# Side-chain replacements in a minibinder against a RimI-like enzyme

The target was the ribosomal protein S18 acetylase RimI-like enzyme from Kribbella steppae.

Target sequence: MRIDHTGPVAAAKVPADIVVRRGAFDDASRRAAHGVLIASFRGQFGFVPRPHEVWIEEREARATFDWSQLTVLEVNRRAVAIRACSDEYVETENCGYIDMLGVVERFRGRGLATFLLHDAFALDAAAGRTGTIVHVDTNTPTHALRLYHSAGMTTSTAPRRTLPVT

Starting minibinder: QYYKDLSRIDLLTPDGKEHRYPEIQGLTEDEVYNQIRKHHGDKVLEARLFDRKGRELDFEFDPERLKQ

This is the structural model for those sequences.
Amino acid sequence: MRIDHTGPVAAAKVPADIVVRRGAFDDASRRAAHGVLIASFRGQFGFVPRPHEVWIEEREARATFDWSQLTVLEVNRRAVAIRACSDEYVETENCGYIDMLGVVERFRGRGLATFLLHDAFALDAAAGRTGTIVHVDTNTPTHALRLYHSAGMTTSTAPRRTLPVT
Amino acid sequence: QYYKDLSRIDLLTPDGKEHRYPEIQGLTEDEVYNQIRKHHGDKVLEARLFDRKGRELDFEFDPERLKQ
């Protein structure tokens, strides 16, 4: 899904009692981010937790990822949500890409994912991107599709080869 | 066998439904079977693995691997 940034995008309003941690520049911040990732995606098909060092190596092996693009939300000094963005679509689309968006189950329904989406849109527009992309498919949960639609995103994805007719 | 470029798993279940699981991390072959078994049991007719560009990976699904 994609949203176009045709003009200035206002900074997203930080939810009450939330601290925004932009970037993961030391081992402690990366361990906190990794912990939130595991807690947010536990039980999801195809998610298998890796040792911390392996996760670090996998993130750093991605040429379009930088630790400055990893954002964590905290409540009472506890990490509860994560967003990872990348430059995967910068060269082809001039768009930011949301690679990962997760909220720890106990903290869902508090507008954290909505904030992380609008925060990414504002950052991408400020960086001169013409849009923001998130990947979706036929098995994407209805609540995630609803979240993306409510944020103004549509089903226009990055260019791909034509798929067979269903 | 480790599928480092794995990004998507598509499953066909006996009811004729196709299940597409995107944004999959790199997994070993054993981990692929473990994930399928955990979420679908032995109720899978086909499984296909794809990379981020949608190219099919060299994986031959064996339904007997879903049985204990």
């Amino acid at each position: 899904m994609r949203i176009d940034h045709t003009g200035p995008v206002a900074a997203a309003k930080v939810p009450a009692d939330i601290v925004v941690r932009r970037g993961a520049f030391d081992d402690a911040s990366r361990r906190a981010a990794h912990g939130v990732l595991i807690a947010s995606f536990r039980g999801q098909f195809g998610f298998v937790p890796r040792p911390h060092e392996v996760w670090i190596e996998e993130r750093e092996a991605r040429a379009t990822f930088d630790w400055s693009q990893l954002t964590v939300l905290e409540v009472n000094r506890r990490a509860v949500a994560i967003r990872a963005c990348s430059d995967e679509y910068v060269e082809t689309e001039n768009c930011g890409y949301i690679d990962m968006l997760g909220v720890v189950e106990r903290f869902r329904g508090r507008g954290l994912a909505t904030f992380l989406l609008h925060d990414a849109f504002a950052l991408d527009a400020a960086a001169g991107r013409t849009g923001t992309i998130v990947h979706v498919d036929t098995n994407t949960p209805t609540h995630a599709l609803r979240l993306y639609h409510s944020a103004g995103m549509t089903t226009s994805t990055a260019p791909r080869r034509t798929l067979p007719v269903t | 066998q480790y599928y480092k470029d794995l990004s998507r798993i598509d499953l066909l279940t006996p009811d004729g439904k196709e299940h597409r699981y995107p944004e999959i991390q790199g997994l070993t072959e054993d981990e692929v079977y473990n994930q399928i078994r955990k979420h679908h049991g032995d109720k899978v007719l086909e499984a296909r693995l794809f990379d981020r560009k949608g190219r099919e990976l060299d994986f031959e699904f064996d339904p007997e691997r879903l049985k204990q």

Every structure and outcome here was computed by a predictive model, and none was measured at the bench.

## 1. E31Y

Glu31, in the binder's first helix, formed a salt bridge with the target's Arg50. The E31Y mutant was predicted to be a far worse binder than the starting design, which remained the current lead. The model could not place it reliably on the target. Tyrosine is bulkier and carries no negative charge, so losing the ion pair was a likely cause.

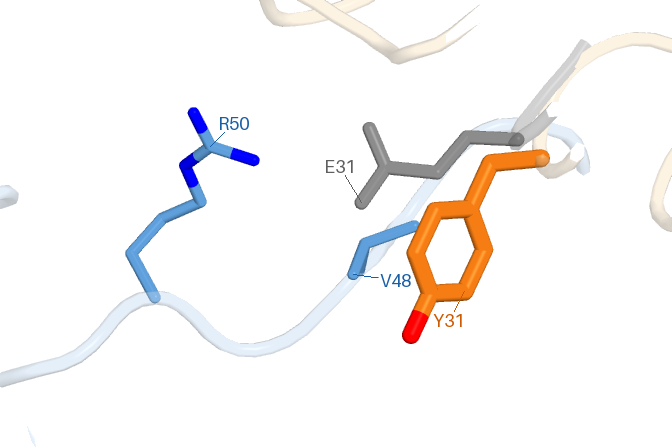
E31Y near the target's Val48 and Arg50, with the old side chain in gray, the new one in orange and target residues in blue. Here and below, any dashes link polar atoms that lie close in one sampled model; the text follows the consensus of the predictions, so the two can differ.

## 2. R20Y

Arg20, on the binder's second strand, only grazed the target's Thr138 and Asn139. For R20Y, the model expected binding to fall steeply, and the replacement was dropped. No convincing complex emerged. Such light contacts hardly explained the loss, though a rigid ring may have fitted poorly beside this polar target loop.

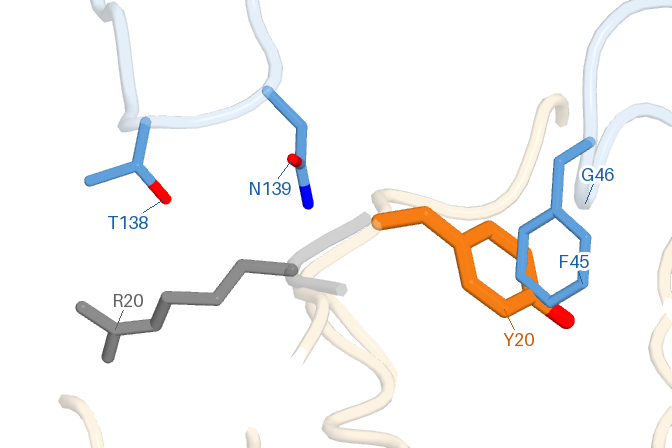
R20Y, laid onto the earlier pose, with the target's Phe45, Gly46, Thr138 and Asn139.

## 3. Y2T + Y21R

The binder's Tyr2, in a loop, brushed the target's Arg50, while Tyr21 on the second strand rested against the target's Phe45. Predicted affinity following Y2T + Y21R turned out much lower, and neither replacement was kept. The binding mode became uncertain. I suspected the exchange of an aromatic ring for a charge beside Phe45, but the two effects could not be separated.

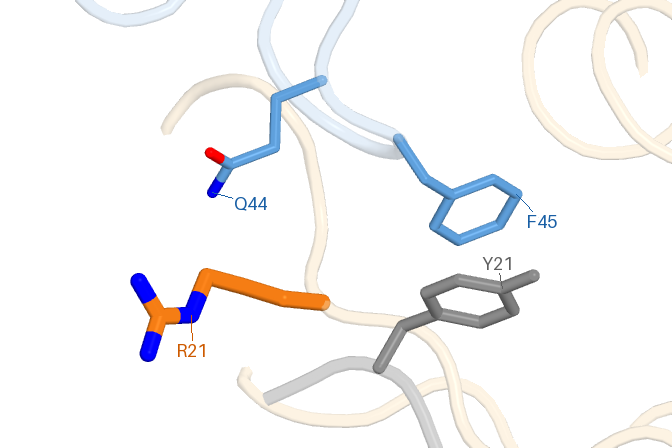
Y21R, laid onto the earlier pose, with the target's Gln44 and Phe45.

## 4. E23Q + I36Y

The binder's loop residue Glu23 made marginal contact with the target's His135, and Ile36 in the first helix leaned on the target's Phe45. The computed change in binding for E23Q + I36Y was negligible, so the current lead stood.

Gln23 settled against His135, and Tyr36 kept the contact with Phe45. The binder's Tyr21 and His39 reached the target's Asn139 and Gln44, respectively, while its Gln35 left the target's Val48. Position 36 apparently had room for a ring, at least in this pairing.

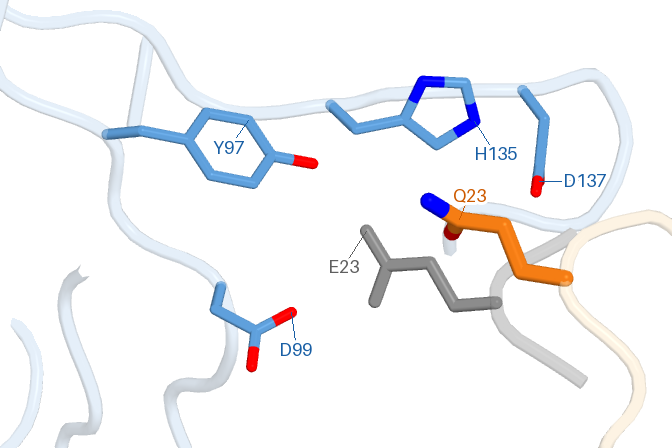
E23Q with the target's Tyr97, Asp99, His135 and Asp137.

## 5. R52D

Arg52, in a binder loop, lay just within reach of the target's Tyr97. With R52D, predicted affinity was essentially neither gained nor lost, and the replacement was not adopted. Asp52 made only a glancing contact with the target's His135. Tolerance of a charge reversal suggested that this position contributed little in the starting pose.

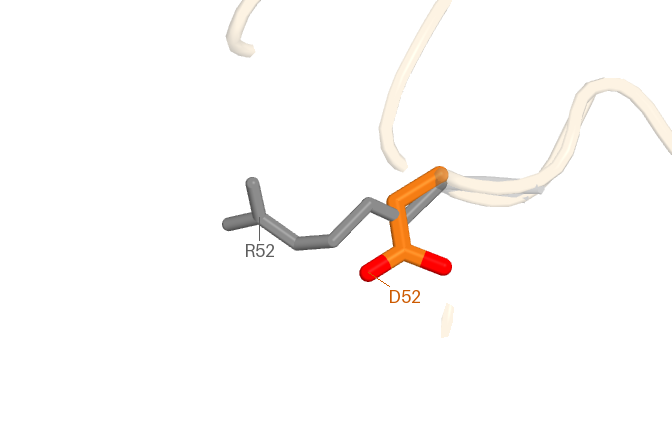
R52D, with the old binder laid onto the new pose and no target residue close enough to be drawn.

## 6. R20L

This mutant returned to the binder's Arg20 and its faint contacts with the target's Thr138 and Asn139. The R20L variant was modelled as a much poorer binder than the current lead and was discarded. It had no dependable docking position. Leucine, like tyrosine, is largely hydrophobic, which hinted that this site preferred a flexible, polar side chain.

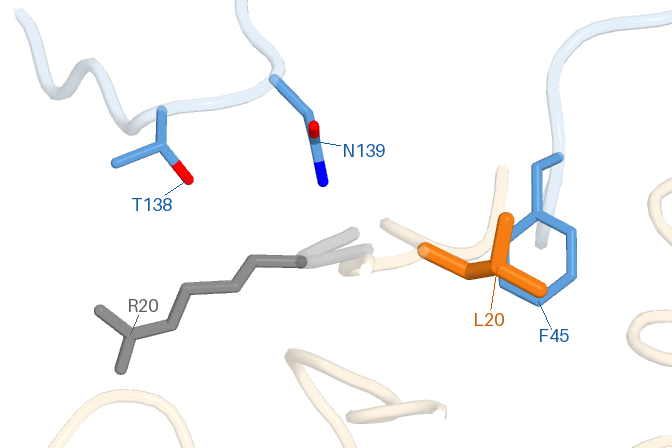
R20L, laid onto the earlier pose, with the target's Phe45, Thr138 and Asn139.

## 7. E31D + R52Q

The binder's Glu31 paired with the target's Arg50, and its Arg52 skimmed the target's Tyr97. For E31D + R52Q, the model expected binding to fall, leaving the current lead in place. The complex was not predicted with confidence. Since position 52 had accepted aspartate, Asp31 was the likelier culprit: it keeps the charge but, one methylene shorter, may not have reached Arg50.

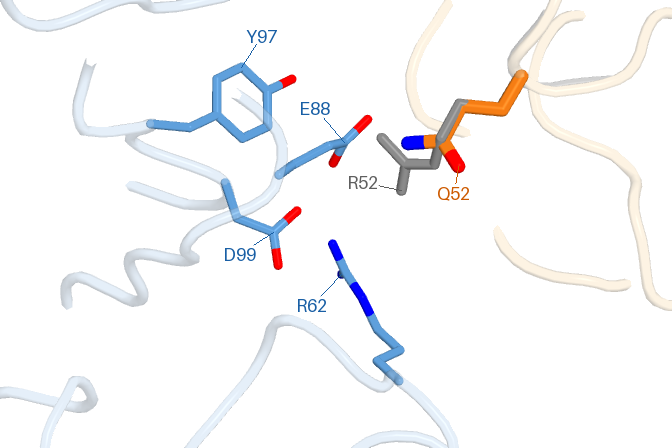
R52Q, laid onto the earlier pose, with the target's Arg62, Glu88, Tyr97 and Asp99.

## 8. L27V

Leu27, in the loop preceding the binder's first helix, lay against the target's Val48. Computed affinity after L27V came out far lower, so leucine stayed. The model found no settled arrangement for the complex. Valine is also hydrophobic, but it is shorter and branches next to the backbone, so shape probably mattered here.

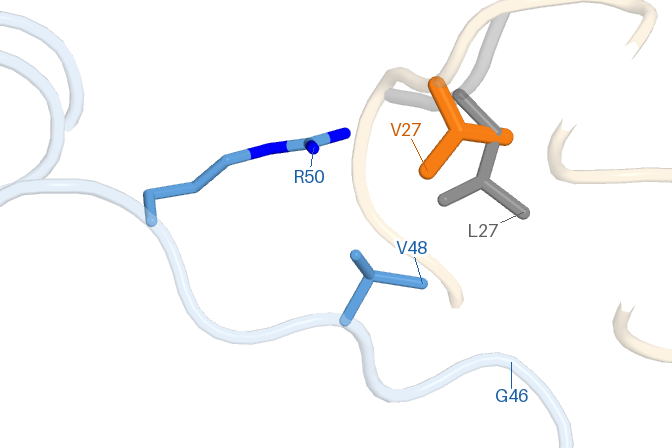
L27V, laid onto the earlier pose, with the target's Gly46, Val48 and Arg50.

## 9. R20Q + G54W

The binder's Arg20 sat at the fringe of the target's Thr138 and Asn139, and its loop residue Gly54 had no consistent contact. The predicted change in binding for R20Q + G54W was an increase, and this mutant became the current lead.

The pose shifted. Gln20 used its backbone to hydrogen-bond with the target's Thr138, including a main-chain pairing, and Trp54 lay against the target's Leu163. Glutamine may have suited the polar loop while tryptophan added nonpolar contact, but neither was tested alone, so the credit belonged to the pair.

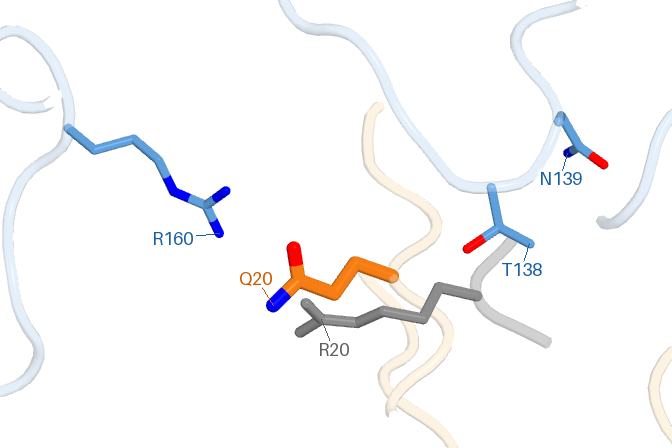
R20Q with the target's Thr138, Asn139 and Arg160.

## 10. I36K

Ile36 was one of the binder side chains gathered around the target's Phe45. As a result of I36K, much of the predicted affinity was lost, and the replacement was rejected. No trustworthy pose remained. Given that tyrosine had been tolerated, the trouble was probably a charge buried against the ring, rather than size.

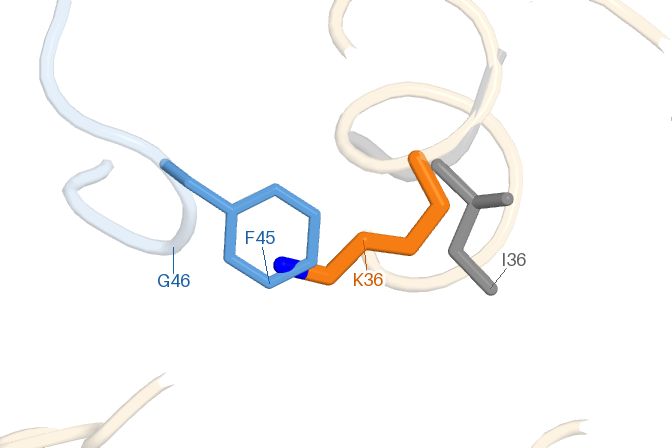
I36K, laid onto the earlier pose, with the target's Phe45 and Gly46.

## 11. G26P

The binder's loop residue Gly26 made a backbone hydrogen bond to the target's Arg50. The G26P mutant was predicted to be a better binder than the current lead, and took its place.

Pro26 preserved that bond and added contact with Glu58 in a target helix. The binder's Tyr21 also gained a hydrogen bond to the target's Asn139, and its Pro22 met the target's His135. Proline restricts the backbone, so it may have held the loop in a shape suited to binding.

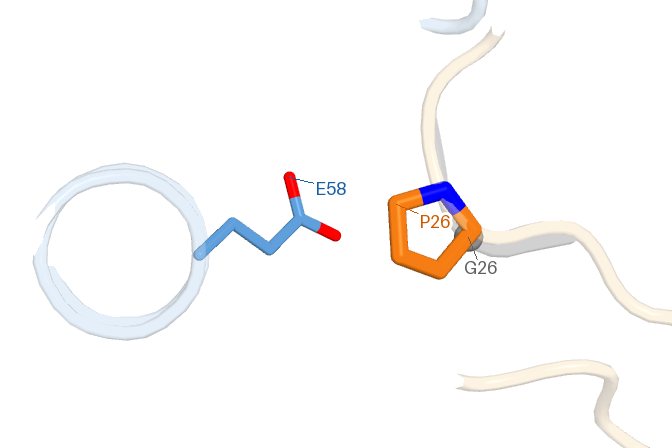
G26P with the target's Glu58.

## 12. L11F + L27Y

The binder's Leu11, on the first strand, touched the target's Phe45, and its Leu27 touched the target's Val48. For L11F + L27Y, the model expected a sharp fall in binding, and both leucines were retained. The mutant could not be docked with any certainty. Either ring may have crowded a closely fitted hydrophobic contact.

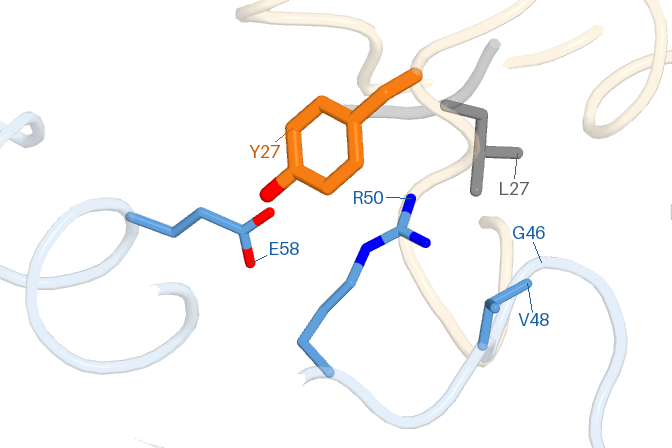
L27Y, laid onto the earlier pose, with the target's Gly46, Val48, Arg50 and Glu58.

## 13. Q25Y

The binder's loop residue Gln25 lay along the target's Phe47 and Val48 and hydrogen-bonded to the Val48 backbone. Modelled affinity following Q25Y turned out much lower, and the current lead was unchanged.

Tyr25 gave up those contacts for a hydrogen bond to the target's Arg59. The binder also lost the bond from Tyr21 to the target's Asn139 and the contact of Pro22 with the target's His135. The glutamine amide seemed to anchor the loop in a way that a phenol could not.

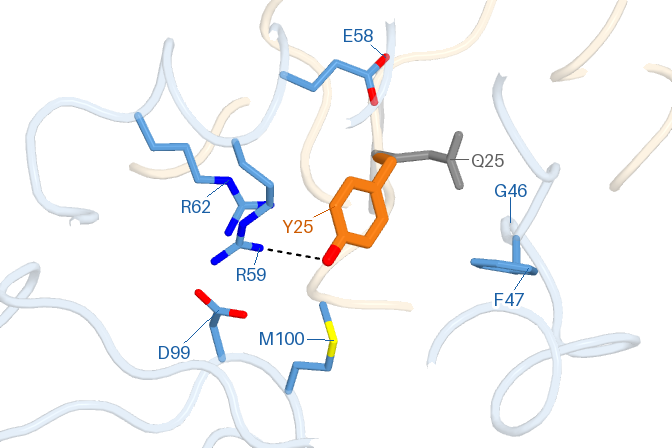
Q25Y with the target's Gly46, Phe47, Glu58, Arg59, Arg62, Asp99 and Met100.

## 14. I9R

Ile9, on the binder's first strand, was another neighbor of the target's Phe45. The computed change in binding for I9R was a large decrease, so isoleucine was kept. The placement of the mutant was unreliable. A long, charged side chain probably disrupted the nonpolar surface receiving Phe45, and may have disturbed the binder's own packing.

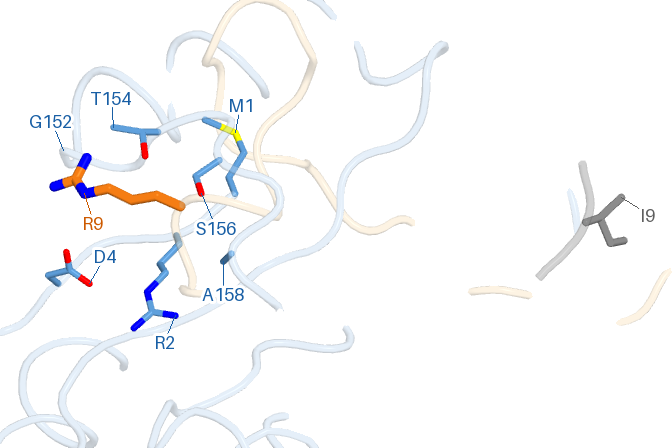
I9R, laid onto the earlier pose, with the target's Met1, Arg2, Asp4, Gly152, Thr154, Ser156 and Ala158.

## 15. L27F

Here the binder's Leu27, resting on the target's Val48, was the only residue replaced. With L27F, some predicted affinity was lost, and the mutant was set aside.

Phe27 touched the target's Gly46 as well as Val48, and the binder's Arg52 reached the target's Arg62. However, the binder's Leu11 left the target's Phe45, its Gln35 left Gly46, and its Tyr21 no longer bonded to Asn139. The ring seemed to gain local contact by displacing its neighbors. With both smaller and larger residues faring worse, leucine looked like the closest fit.

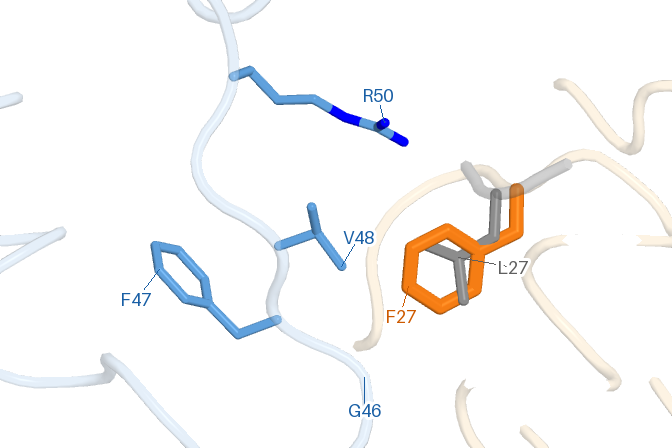
L27F with the target's Gly46, Phe47, Val48 and Arg50.

## 16. P22H

Pro22, on the binder's second strand, sat against the target's His135 and Asp137. The P22H mutant was predicted to be a far better binder than the current lead and replaced it.

His22 stayed against His135 and made a backbone hydrogen bond to Asp137. The binder's Gln20 regained its main-chain pairing with the target's Thr138, and its Arg52 contacted the target's Arg62 and Glu88. Proline lacks a backbone NH, so removing it plausibly let the strand bond more fully to this target loop. How much the imidazole itself contributed was unclear.

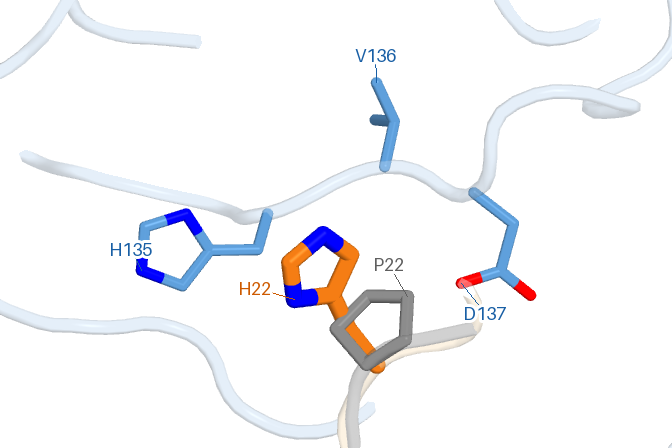
P22H with the target's His135, Val136 and Asp137.

## 17. E31R + Q35M

In the binder's first helix, Glu31 held the salt bridge to the target's Arg50. Gln35 spanned the target's Phe45, Gly46 and Val48 and hydrogen-bonded to the Gly46 backbone. For E31R + Q35M, the model expected binding to drop heavily, and neither was carried forward.

No credible complex was obtained. Arg31 would face a like charge, and methionine cannot make the amide's hydrogen bond, so either could have been responsible.

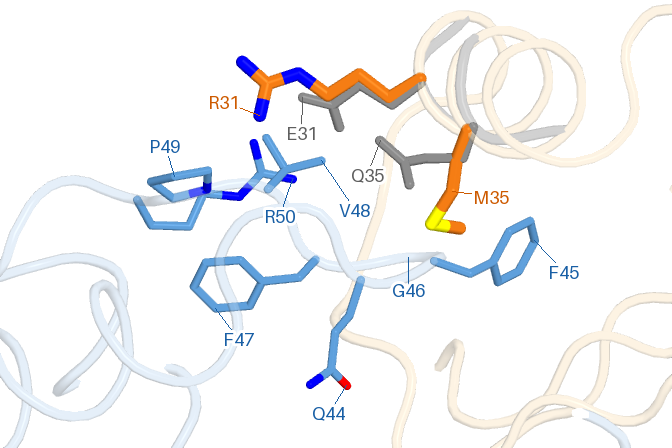
E31R + Q35M, laid onto the earlier pose, with the target's Gln44 through Arg50.

## 18. E23N

By now the binder's Glu23 formed a salt bridge with the target's Arg62, hydrogen-bonded to its Tyr97 and lay against Tyr97 and Asp99. It also sat near the negative charges of the target's Glu88 and Asp99. Predicted affinity following E23N was about unchanged, so the current lead was retained.

Asn23 kept the packing and the bond to Tyr97, and added a hydrogen bond to the Asp99 backbone. The binder's Ile24 also reached the target's Gly46. Relief from repulsion may have offset the lost salt bridge.

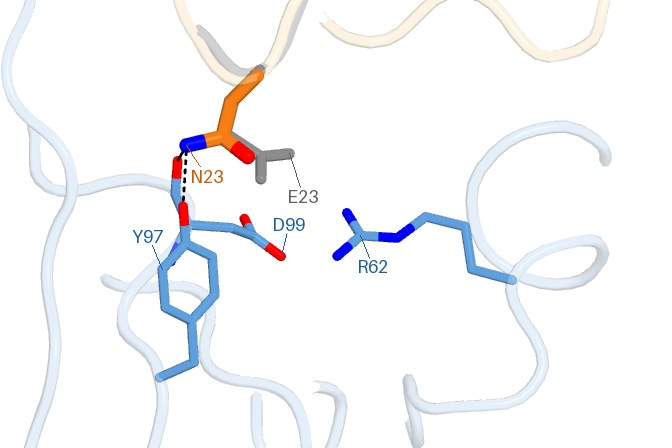
E23N with the target's Arg62, Tyr97 and Asp99.

## What the predictions favor

The best design was mutant 16, carrying R20Q + P22H + G26P + G54W. It had a confidently modelled interface and was predicted to bind far better than the starting design.

Final minibinder: QYYKDLSRIDLLTPDGKEHQYHEIQPLTEDEVYNQIRKHHGDKVLEARLFDRKWRELDFEFDPERLKQ

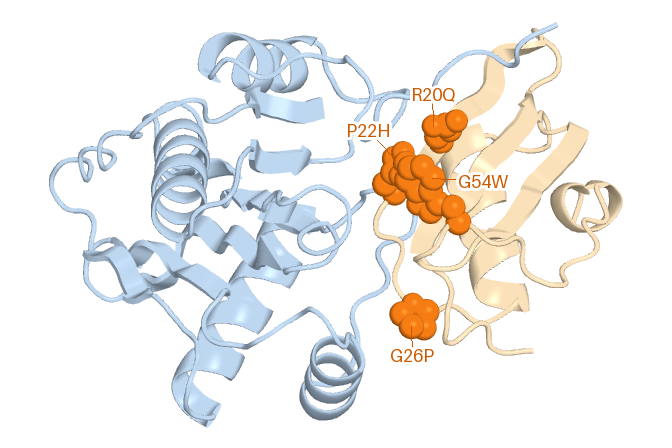
The final complex, with the target in pale blue, the binder in pale orange and side chains that differ from the start as orange spheres.

The predictions favored an uncharged, largely hydrophobic pocket for the target's Phe45, built from the binder's Ile9, Leu11, Tyr21, Ile24, Gln35, Ile36 and His39. Positive charges at 9 or 36 fared badly, although tyrosine at 36 was tolerated in a double mutant.

Along the target's Gly46 to Arg50, the preference was for precise fit. The binder's Gln25 and Gln35 supplied amides to the target backbone, Pro26 probably steadied the loop, Leu27 matched Val48, and Glu31 paired with Arg50.

Against the target's His135 to Asn139, the model favored a binder strand free to make backbone hydrogen bonds, with histidine rather than proline at 22 and a flexible polar residue at 20. Trp54 ended up against the target's His135, though its separate contribution was unknown. Binder position 23 accepted neutral amides, and 52 accepted a charge reversal in the starting pose.

The things to avoid, on these predictions, were charge in the Phe45 pocket, aromatic rings at binder positions 20, 25 or 27, leucine at 20, valine at 27, and any departure from glutamate opposite the target's Arg50.